The target is the probable GTP-binding protein EngB from the Parcubacteria group: MQRNSKPKKKASRKLGLPPRTTKHFKPSTAAGVQVKFSRGINGTDSILLDPKPQIAFVGRSNVGKSSTINAILGAVVARTSSTPGKTQEINFFEVGGKGYFVDLPGYGYARMTDEAKDKIRKHIAWYITSGEAKPKMLVLILDARVGATEHDRELIGLARQEGHPLLIIANKIDKLSGNDRPKVMTKLVEEFPDADIIQFSASKKDNVTLVRKMLFGLLGIK

The starting binder is a nanobody, numbered sequentially along its chain rather than by an antibody scheme: EVQLVESGGGLVQTGGSLRLSCTASGSISIFLYMGWYRQVPGTQYELVAGIFSKGNAIYEDSVKGRFTISRDNAKNTLYLQMNSLKPEDTGMYYCAGSTPNETGLSWGQGTQVTVSS

Structure prediction before any mutation:
């Protein structure tokens, strides 16, 4: 039987929220999957022939890429590195024996030479465009306070050109005021109409469970 | 502000089917994410299924293969097709969505689904 339908709307119901004290979500099924480092690569490698699906993460340095990966996995596996050598490789983390989180090096690190920045940019572009890697999803992490930079736009363009599915995570959304948040998010949606975009906070755990469910589903993890 | 209104709930026998609809007062194309959630009184809210603006869908494990979420931007409507219903699917079902305007979800008022043995 169709319930009488919809309770009449009231001004307090325009927010669309049940009372906060009754809003307890079922705990997420654990992000307690086994995660282990498989290898770092600098180019063509046999791991790219592995049929396990890949979720690749990219973003400018200091956007919280490592924090985002760790929050999604529920484990501390990706690290913000102050050591230049570790930020140069493409790191494969095997997740639940089912697939890979692929941590691409961060770009735009201010203390790097122009030559080192160029090498990192070309390394990321190679992963996206070489045809050797076939990610189920390319995840671009950006800082919502900054929005998309020119290099972010270049990577989005490459991903679109290559037909890679794209998710944009606007991280650090908790750092924006209620007035600024809609402006930033609306601009991102208008600028990138072909990408999925979601507001996110690794530190406050905003939308971590939704993103985890999406990405784990793409890897075949329950 | 966009408002969400659910319909299609009711009483159904085990093994039966229902289709829930969620209509928005404005365009659903503004939602970055929309989802169906359910609650049995006295319990926590549970994600049932969600869909992102480009069609990527997520499902709670207990409903995979039985439920299908979809959206129709032309009809301004989000759907949940529920097949092979079980008594444990009983609950109040809510439509919810995330827009650029806020990090939280905008919620509808809910529609009751009752699955009898």

The site has several parts. The nanobody's CDR2 lies against target strand residues Asp196 and Ile198 and a helix bearing Leu210, Lys213 and Met214. CDR3 reaches target Met185 and Gln199, while the framework meets an N-terminal stretch of the target from Pro18 to Lys26. Every structure and binding effect described here is computed rather than measured.

Each variant is built on and compared with the parent sequence, meaning the best design up to that point. Mutations are always in the binder.

## Variant 1: Phe52Leu

Phe52, in CDR2, packs against target Asp196, Ile198 and Met214. Leucine here is predicted to impair binding, so the parent stays. The variant has no reliable modelled pose, but a smaller, branched side chain probably covers this largely hydrophobic patch less well than a flat ring.

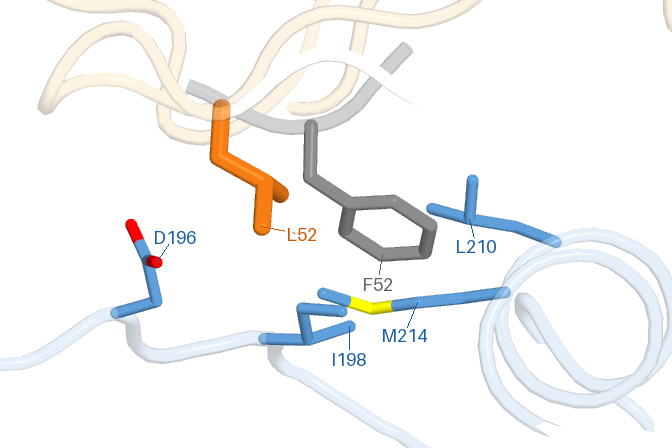
Phe52Leu beside target Asp196, Ile198, Leu210 and Met214, with the old side chain in gray, the new one in orange and target residues in blue. Each close-up shows one of several predicted models, with close polar atoms joined by dashes; the text counts only contacts that most of the models share.

## Variant 2: Pro100His

Pro100, in CDR3, rests on target Met185. The mutation is predicted to impair binding and is dropped. No dependable pose emerges. Histidine is larger and more polar than proline and frees the backbone, any of which might unsettle this nonpolar contact.

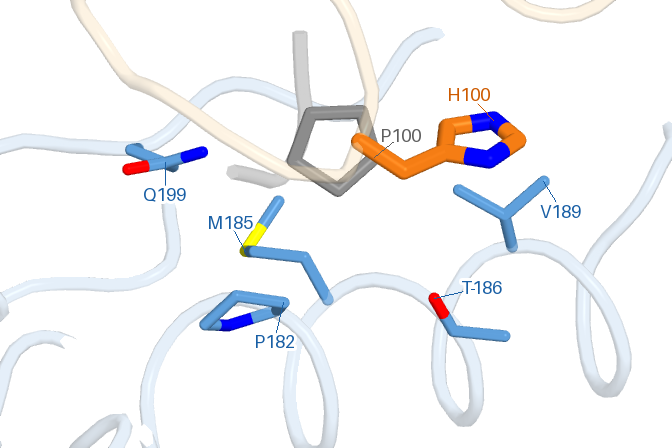
Pro100His near target Met185, Thr186 and Val189.

## Variant 3: Tyr59Arg + Leu105Met

Tyr59, in CDR2, only grazes target Lys213, and Leu105, in CDR3, has no consistent target contact. Together the mutations are predicted to impair binding severely, and neither is kept. The pose becomes uncertain. Such sparse original contacts do not explain the loss, which cannot be assigned to either mutation.

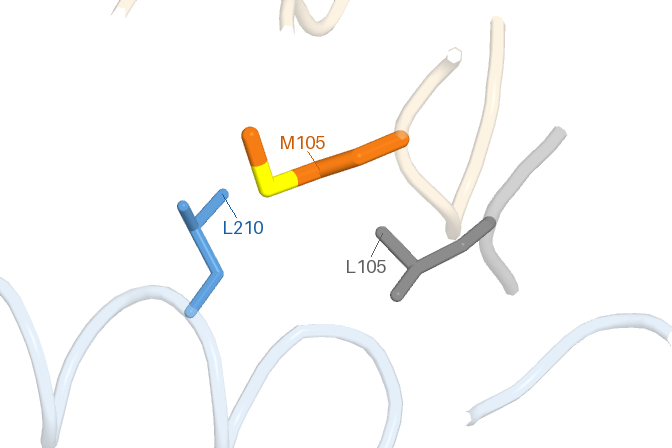
Leu105Met with target Leu210.

## Variant 4: Leu105Tyr

Leu105, still without a steady partner on the target, now changes alone. Predicted binding is again greatly impaired, leaving the parent in place. The variant cannot be positioned with confidence. Leucine may help support the CDR3 loop, though the contacts do not establish this.

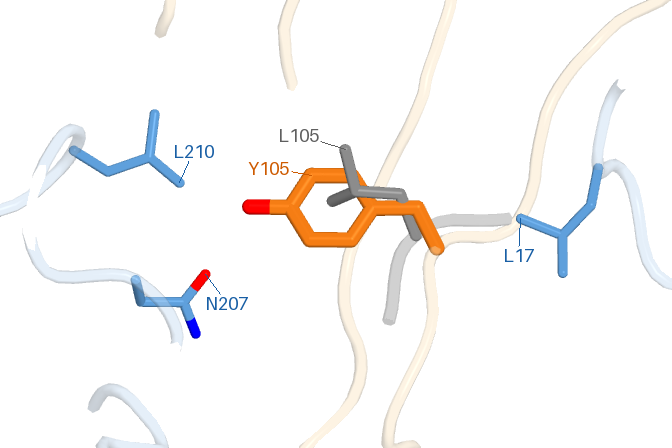
Leu105Tyr, laid onto the parent's pose, with target Leu17, Asn207 and Leu210.

## Variant 5: Phe52Pro

This mutation replaces the ring that lies on target Asp196, Ile198 and Met214. Proline is predicted to impair binding sharply and is discarded. There is no trustworthy pose to inspect. Like leucine, proline gives up the aromatic surface, and it may also distort the CDR2 backbone.

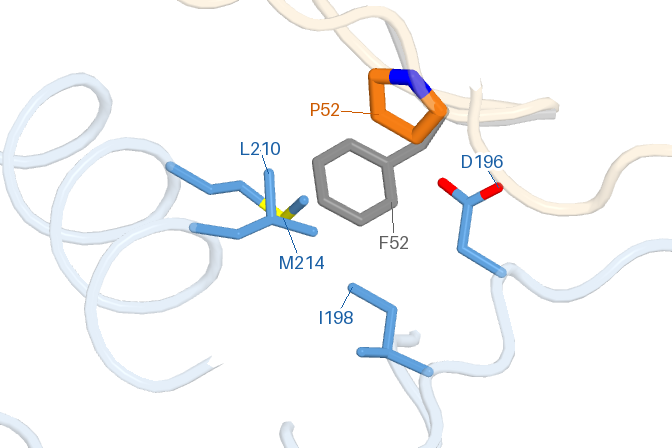
Phe52Pro with target Asp196, Ile198, Leu210 and Met214.

## Variant 6: Gly104Glu

Gly104, in CDR3, makes no lasting contact with the target. Glutamate is predicted to improve binding, and this variant becomes the parent sequence. The pose shifts, and Glu104 packs against target Arg20 and Thr21. The added surface probably helps, and a negative charge suits the neighborhood of an arginine, although no salt bridge is seen.

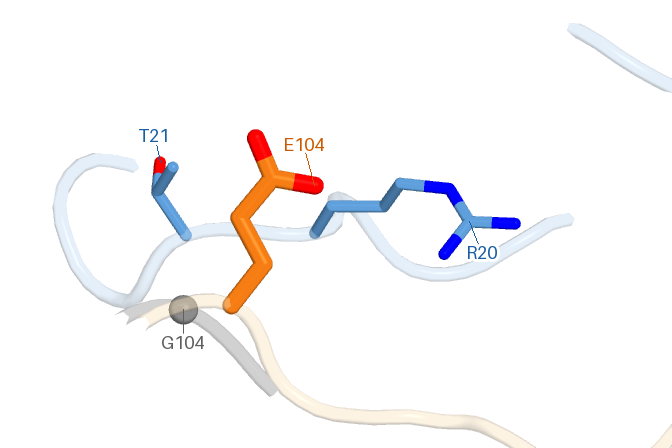
Gly104Glu beside target Arg20 and Thr21.

## Variant 7: Thr103Tyr + Leu105Val

In the new parent, CDR3 residue Thr103 packs against target Arg181 and hydrogen-bonds to it, while Leu105 forms a backbone hydrogen bond with target Arg20. The pair is predicted to impair binding and is not retained.

In a shifted pose, Tyr103 leaves Arg181 to pack on target Gln199 and Asp206, hydrogen-bonding to the latter. Val105 has no steady contact. The new interactions may not repay those lost, but either mutation could be responsible.

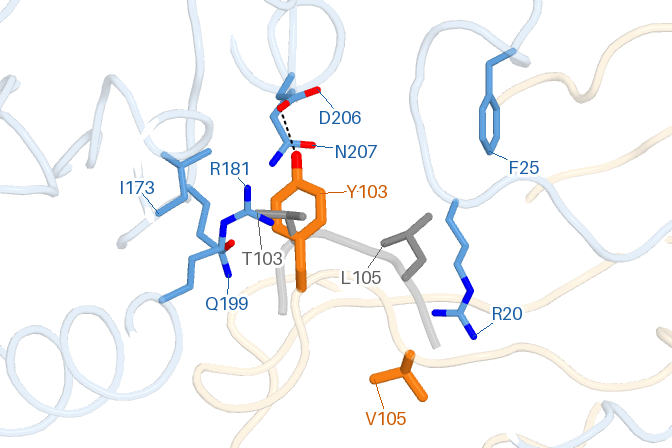
Thr103Tyr + Leu105Val among target Arg20, Arg181, Gln199 and Asp206.

## Variant 8: Thr103Val

Thr103, with its hydrogen bond to target Arg181, now changes by itself. Valine is predicted to improve binding and joins the parent sequence.

The pose moves, Val103 packs on target Ile173, Arg181 and Gln199, and binder Glu46 gains packing against target Lys26. Valine has roughly threonine's shape, with a methyl in place of the hydroxyl. Nonpolar packing therefore seems worth more here than the hydrogen bond.

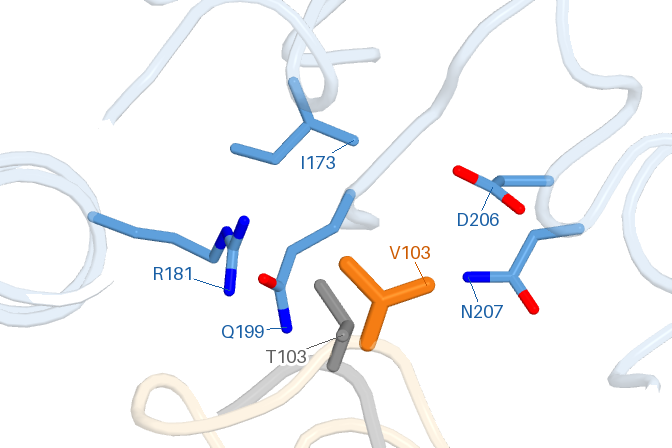
Thr103Val with target Ile173, Arg181 and Gln199.

## Variant 9: Ile58Ala

Ile58, in CDR2, lies against the target helix at Leu210, Lys213 and Met214. Trimming it to alanine is predicted to improve binding, so Ala58 is carried forward.

Ala58 still touches Lys213 and Met214, and the pose readjusts. Binder Tyr33 gains packing on target Ile198 and a hydrogen bond to Asn207, while binder Leu47 moves from Lys213 to Leu210. Binder Thr99 and Glu102 lose their backbone hydrogen bonds to target Gln199. Less bulk plausibly lets the neighbors settle more favorably against the target.

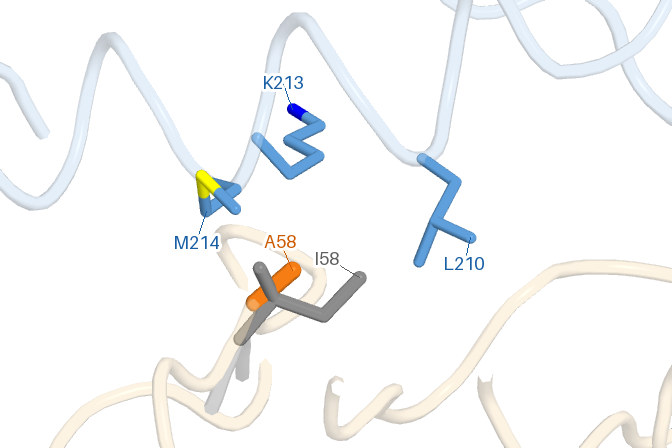
Ile58Ala against target Leu210, Lys213 and Met214.

## Variant 10: Pro100Tyr

Pro100 now packs on both Met185 and Val189 of the target. With tyrosine, predicted binding is strongly impaired, and the proline stays.

Tyr100 keeps both contacts and adds target Thr186, but the pose shifts. Binder Glu60 gains a salt bridge with target Lys213, while hydrogen bonds from binder Tyr33 to Asn207 and from binder Ser98 to Gln199 disappear. As with histidine, a bulkier residue that lacks proline's rigidity may disturb the wider fit.

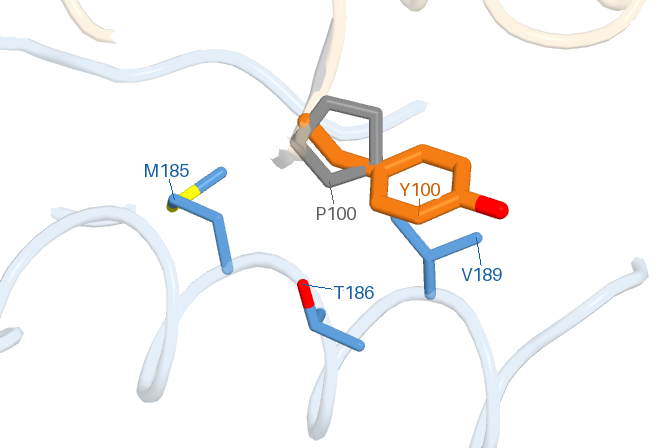
Pro100Tyr against target Met185, Thr186 and Val189.

## Variant 11: Ala58Lys

Ala58 sits against target Lys213 and Met214. Lysine is predicted to impair binding heavily and is rejected. No convincing pose is found. A long, positive side chain would probably crowd the helix and be repelled by Lys213.

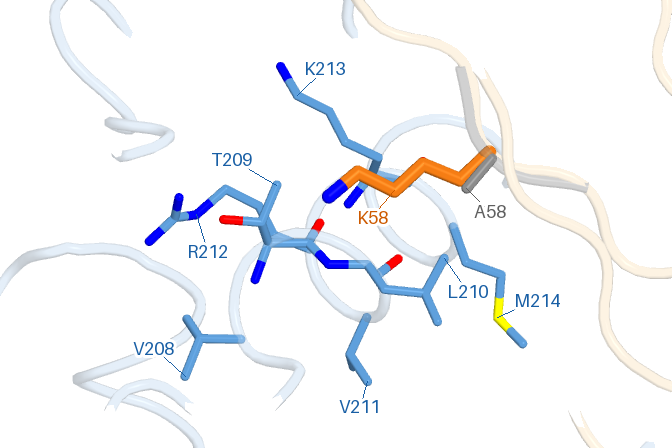
Ala58Lys, laid onto the parent's pose, beside target residues Val208 through Met214.

## Variant 12: Ala57Ser + Thr99Leu

Ala57, in CDR2, only brushes target Met214, and Thr99, in CDR3, no longer has a steady contact. The combination is predicted to improve binding, and both mutations enter the parent sequence.

Ser57 lightly touches target Lys213 and Met214, while Leu99 finds no consistent partner. These contacts do not explain the gain, and neither mutation can be credited alone.

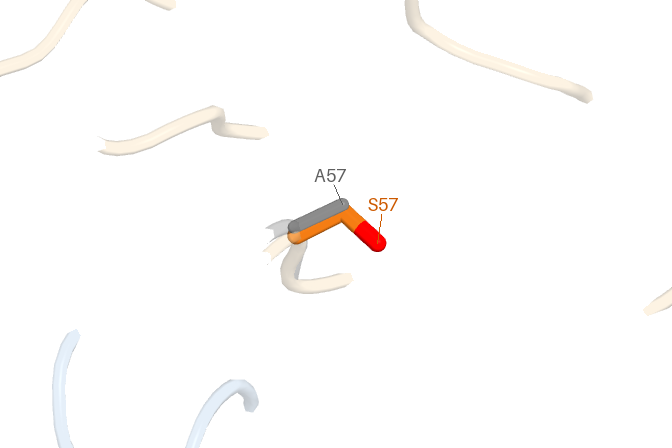
Ala57Ser, with no target residue close enough to be drawn.

## Variant 13: Asn101Ser

Asn101, in CDR3, makes only glancing contact with target Pro182 and Thr186. Serine is predicted to leave binding essentially unchanged, so the parent is retained. Ser101 skims the same residues, and binder Tyr45 gains packing on target His24. This peripheral position appears to accept either small polar side chain.

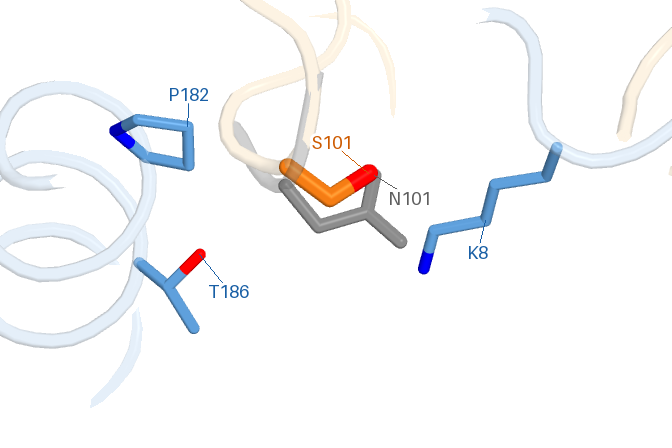
Asn101Ser near target Lys8, Pro182 and Thr186.

## Variant 14: Lys54Arg + Pro100Tyr

Lys54, in CDR2, packs along target Asp194, Ala195 and Asp196. It hydrogen-bonds to the backbone of Pro193 and, through its own backbone, to Asp196. Pro100 rests on target Met185 and Val189. A large impairment of binding is predicted, and both mutations are dropped.

Arg54 keeps most of lysine's contacts but bonds to the backbone of Asp194 instead of Pro193, and Tyr100 again adds Thr186. Binder Tyr33 gains packing on target Asn207, but binder Phe52, Ser98 and Val103 lose contacts with target Leu167, Gln199 and Pro182, respectively. Pro100Tyr was strongly unfavorable alone and could account for the result, leaving arginine's effect unclear.

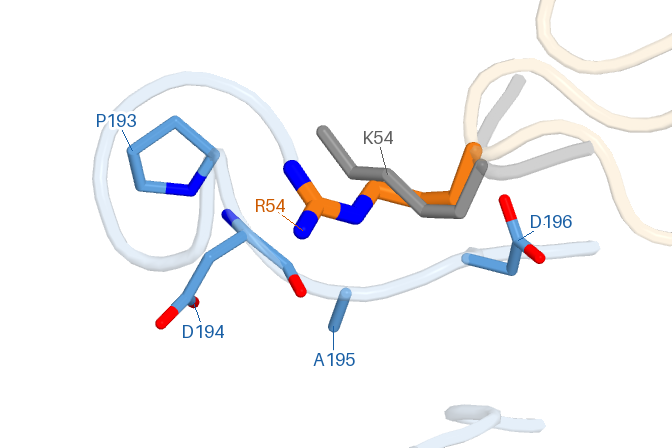
Lys54Arg along target Pro193, Asp194, Ala195 and Asp196.

## Variant 15: Lys54Arg + Ala58Val

Lys54 lines the target from Pro193 to Asp196, and Ala58 touches target Lys213 and Met214. This pair is predicted to impair binding substantially, so the parent stands.

Both new residues keep their predecessors' contacts. Elsewhere, binder Glu60, Asp61 and Leu99 gain interactions with target Lys213, Lys222 and Gln199, respectively. However, the Tyr33 and Leu47 contacts that arrived with Ile58Ala vanish. This suggests that branched bulk at position 58 undoes the earlier fit, although Lys54Arg may contribute.

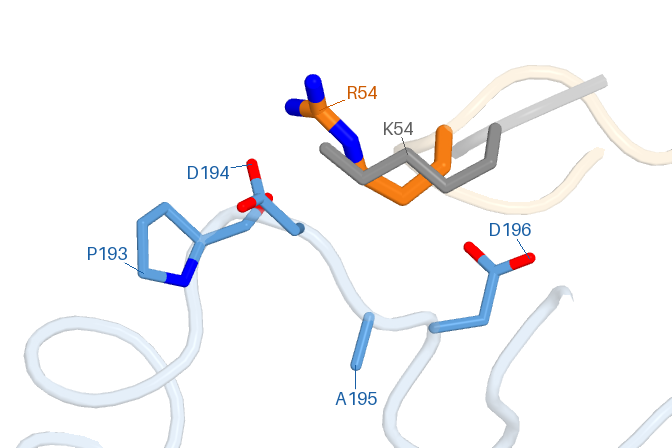
Lys54Arg beside target Pro193 through Asp196.

## What this target wants from a binder

The best design carries Ala57Ser + Ile58Ala + Thr99Leu + Thr103Val + Gly104Glu. It is predicted to bind far better than the starting nanobody, with a confidently modelled interface.

Its sequence is: EVQLVESGGGLVQTGGSLRLSCTASGSISIFLYMGWYRQVPGTQYELVAGIFSKGNSAYEDSVKGRFTISRDNAKNTLYLQMNSLKPEDTGMYYCAGSLPNEVELSWGQGTQVTVSS

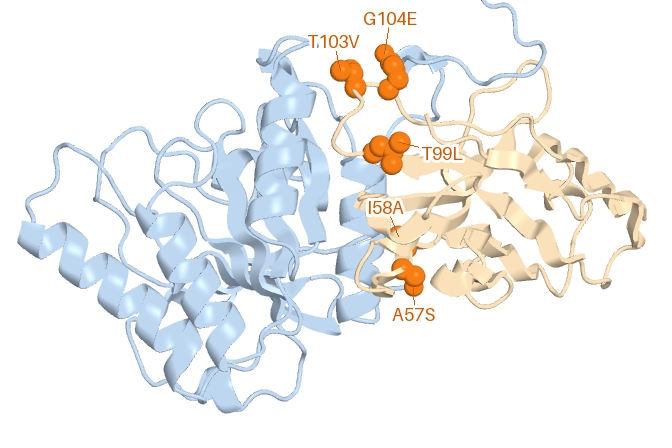
The final complex, with the target in pale blue, the binder in pale orange and side chains that differ from the start as orange spheres.

In CDR2, the predictions favor aromatic Phe52 on the patch formed by target Leu167, Ile198, Leu210 and Met214, and a very small residue at position 58 against Lys213 and Met214. Binder Ser53 and Lys54 hydrogen-bond to target Asp196 alongside. In CDR3, they favor compact, rigid Pro100 on target Met185 and Val189, small nonpolar Val103 by Arg181, and Glu104 against Arg20. Ser57 and Leu99 are supported only as a pair, and position 101 accepts asparagine or serine.

Other modelled contacts come from binder positions that are never varied. Tyr33 meets target Ile198, Asn207 and Leu210. Framework residues Tyr37, Tyr45 and Trp107 pack on target Phe25, while Glu46 and Asp61 form salt bridges with target Lys26 and Lys213.

The predictions argue against removing the ring at position 52, placing bulk or positive charge at 58, putting a large ring at 100, or replacing Leu105 despite its sparse contacts. They also caution against judging a mutation by its own contacts, since a larger side chain can touch more of this target while the interface as a whole fares worse.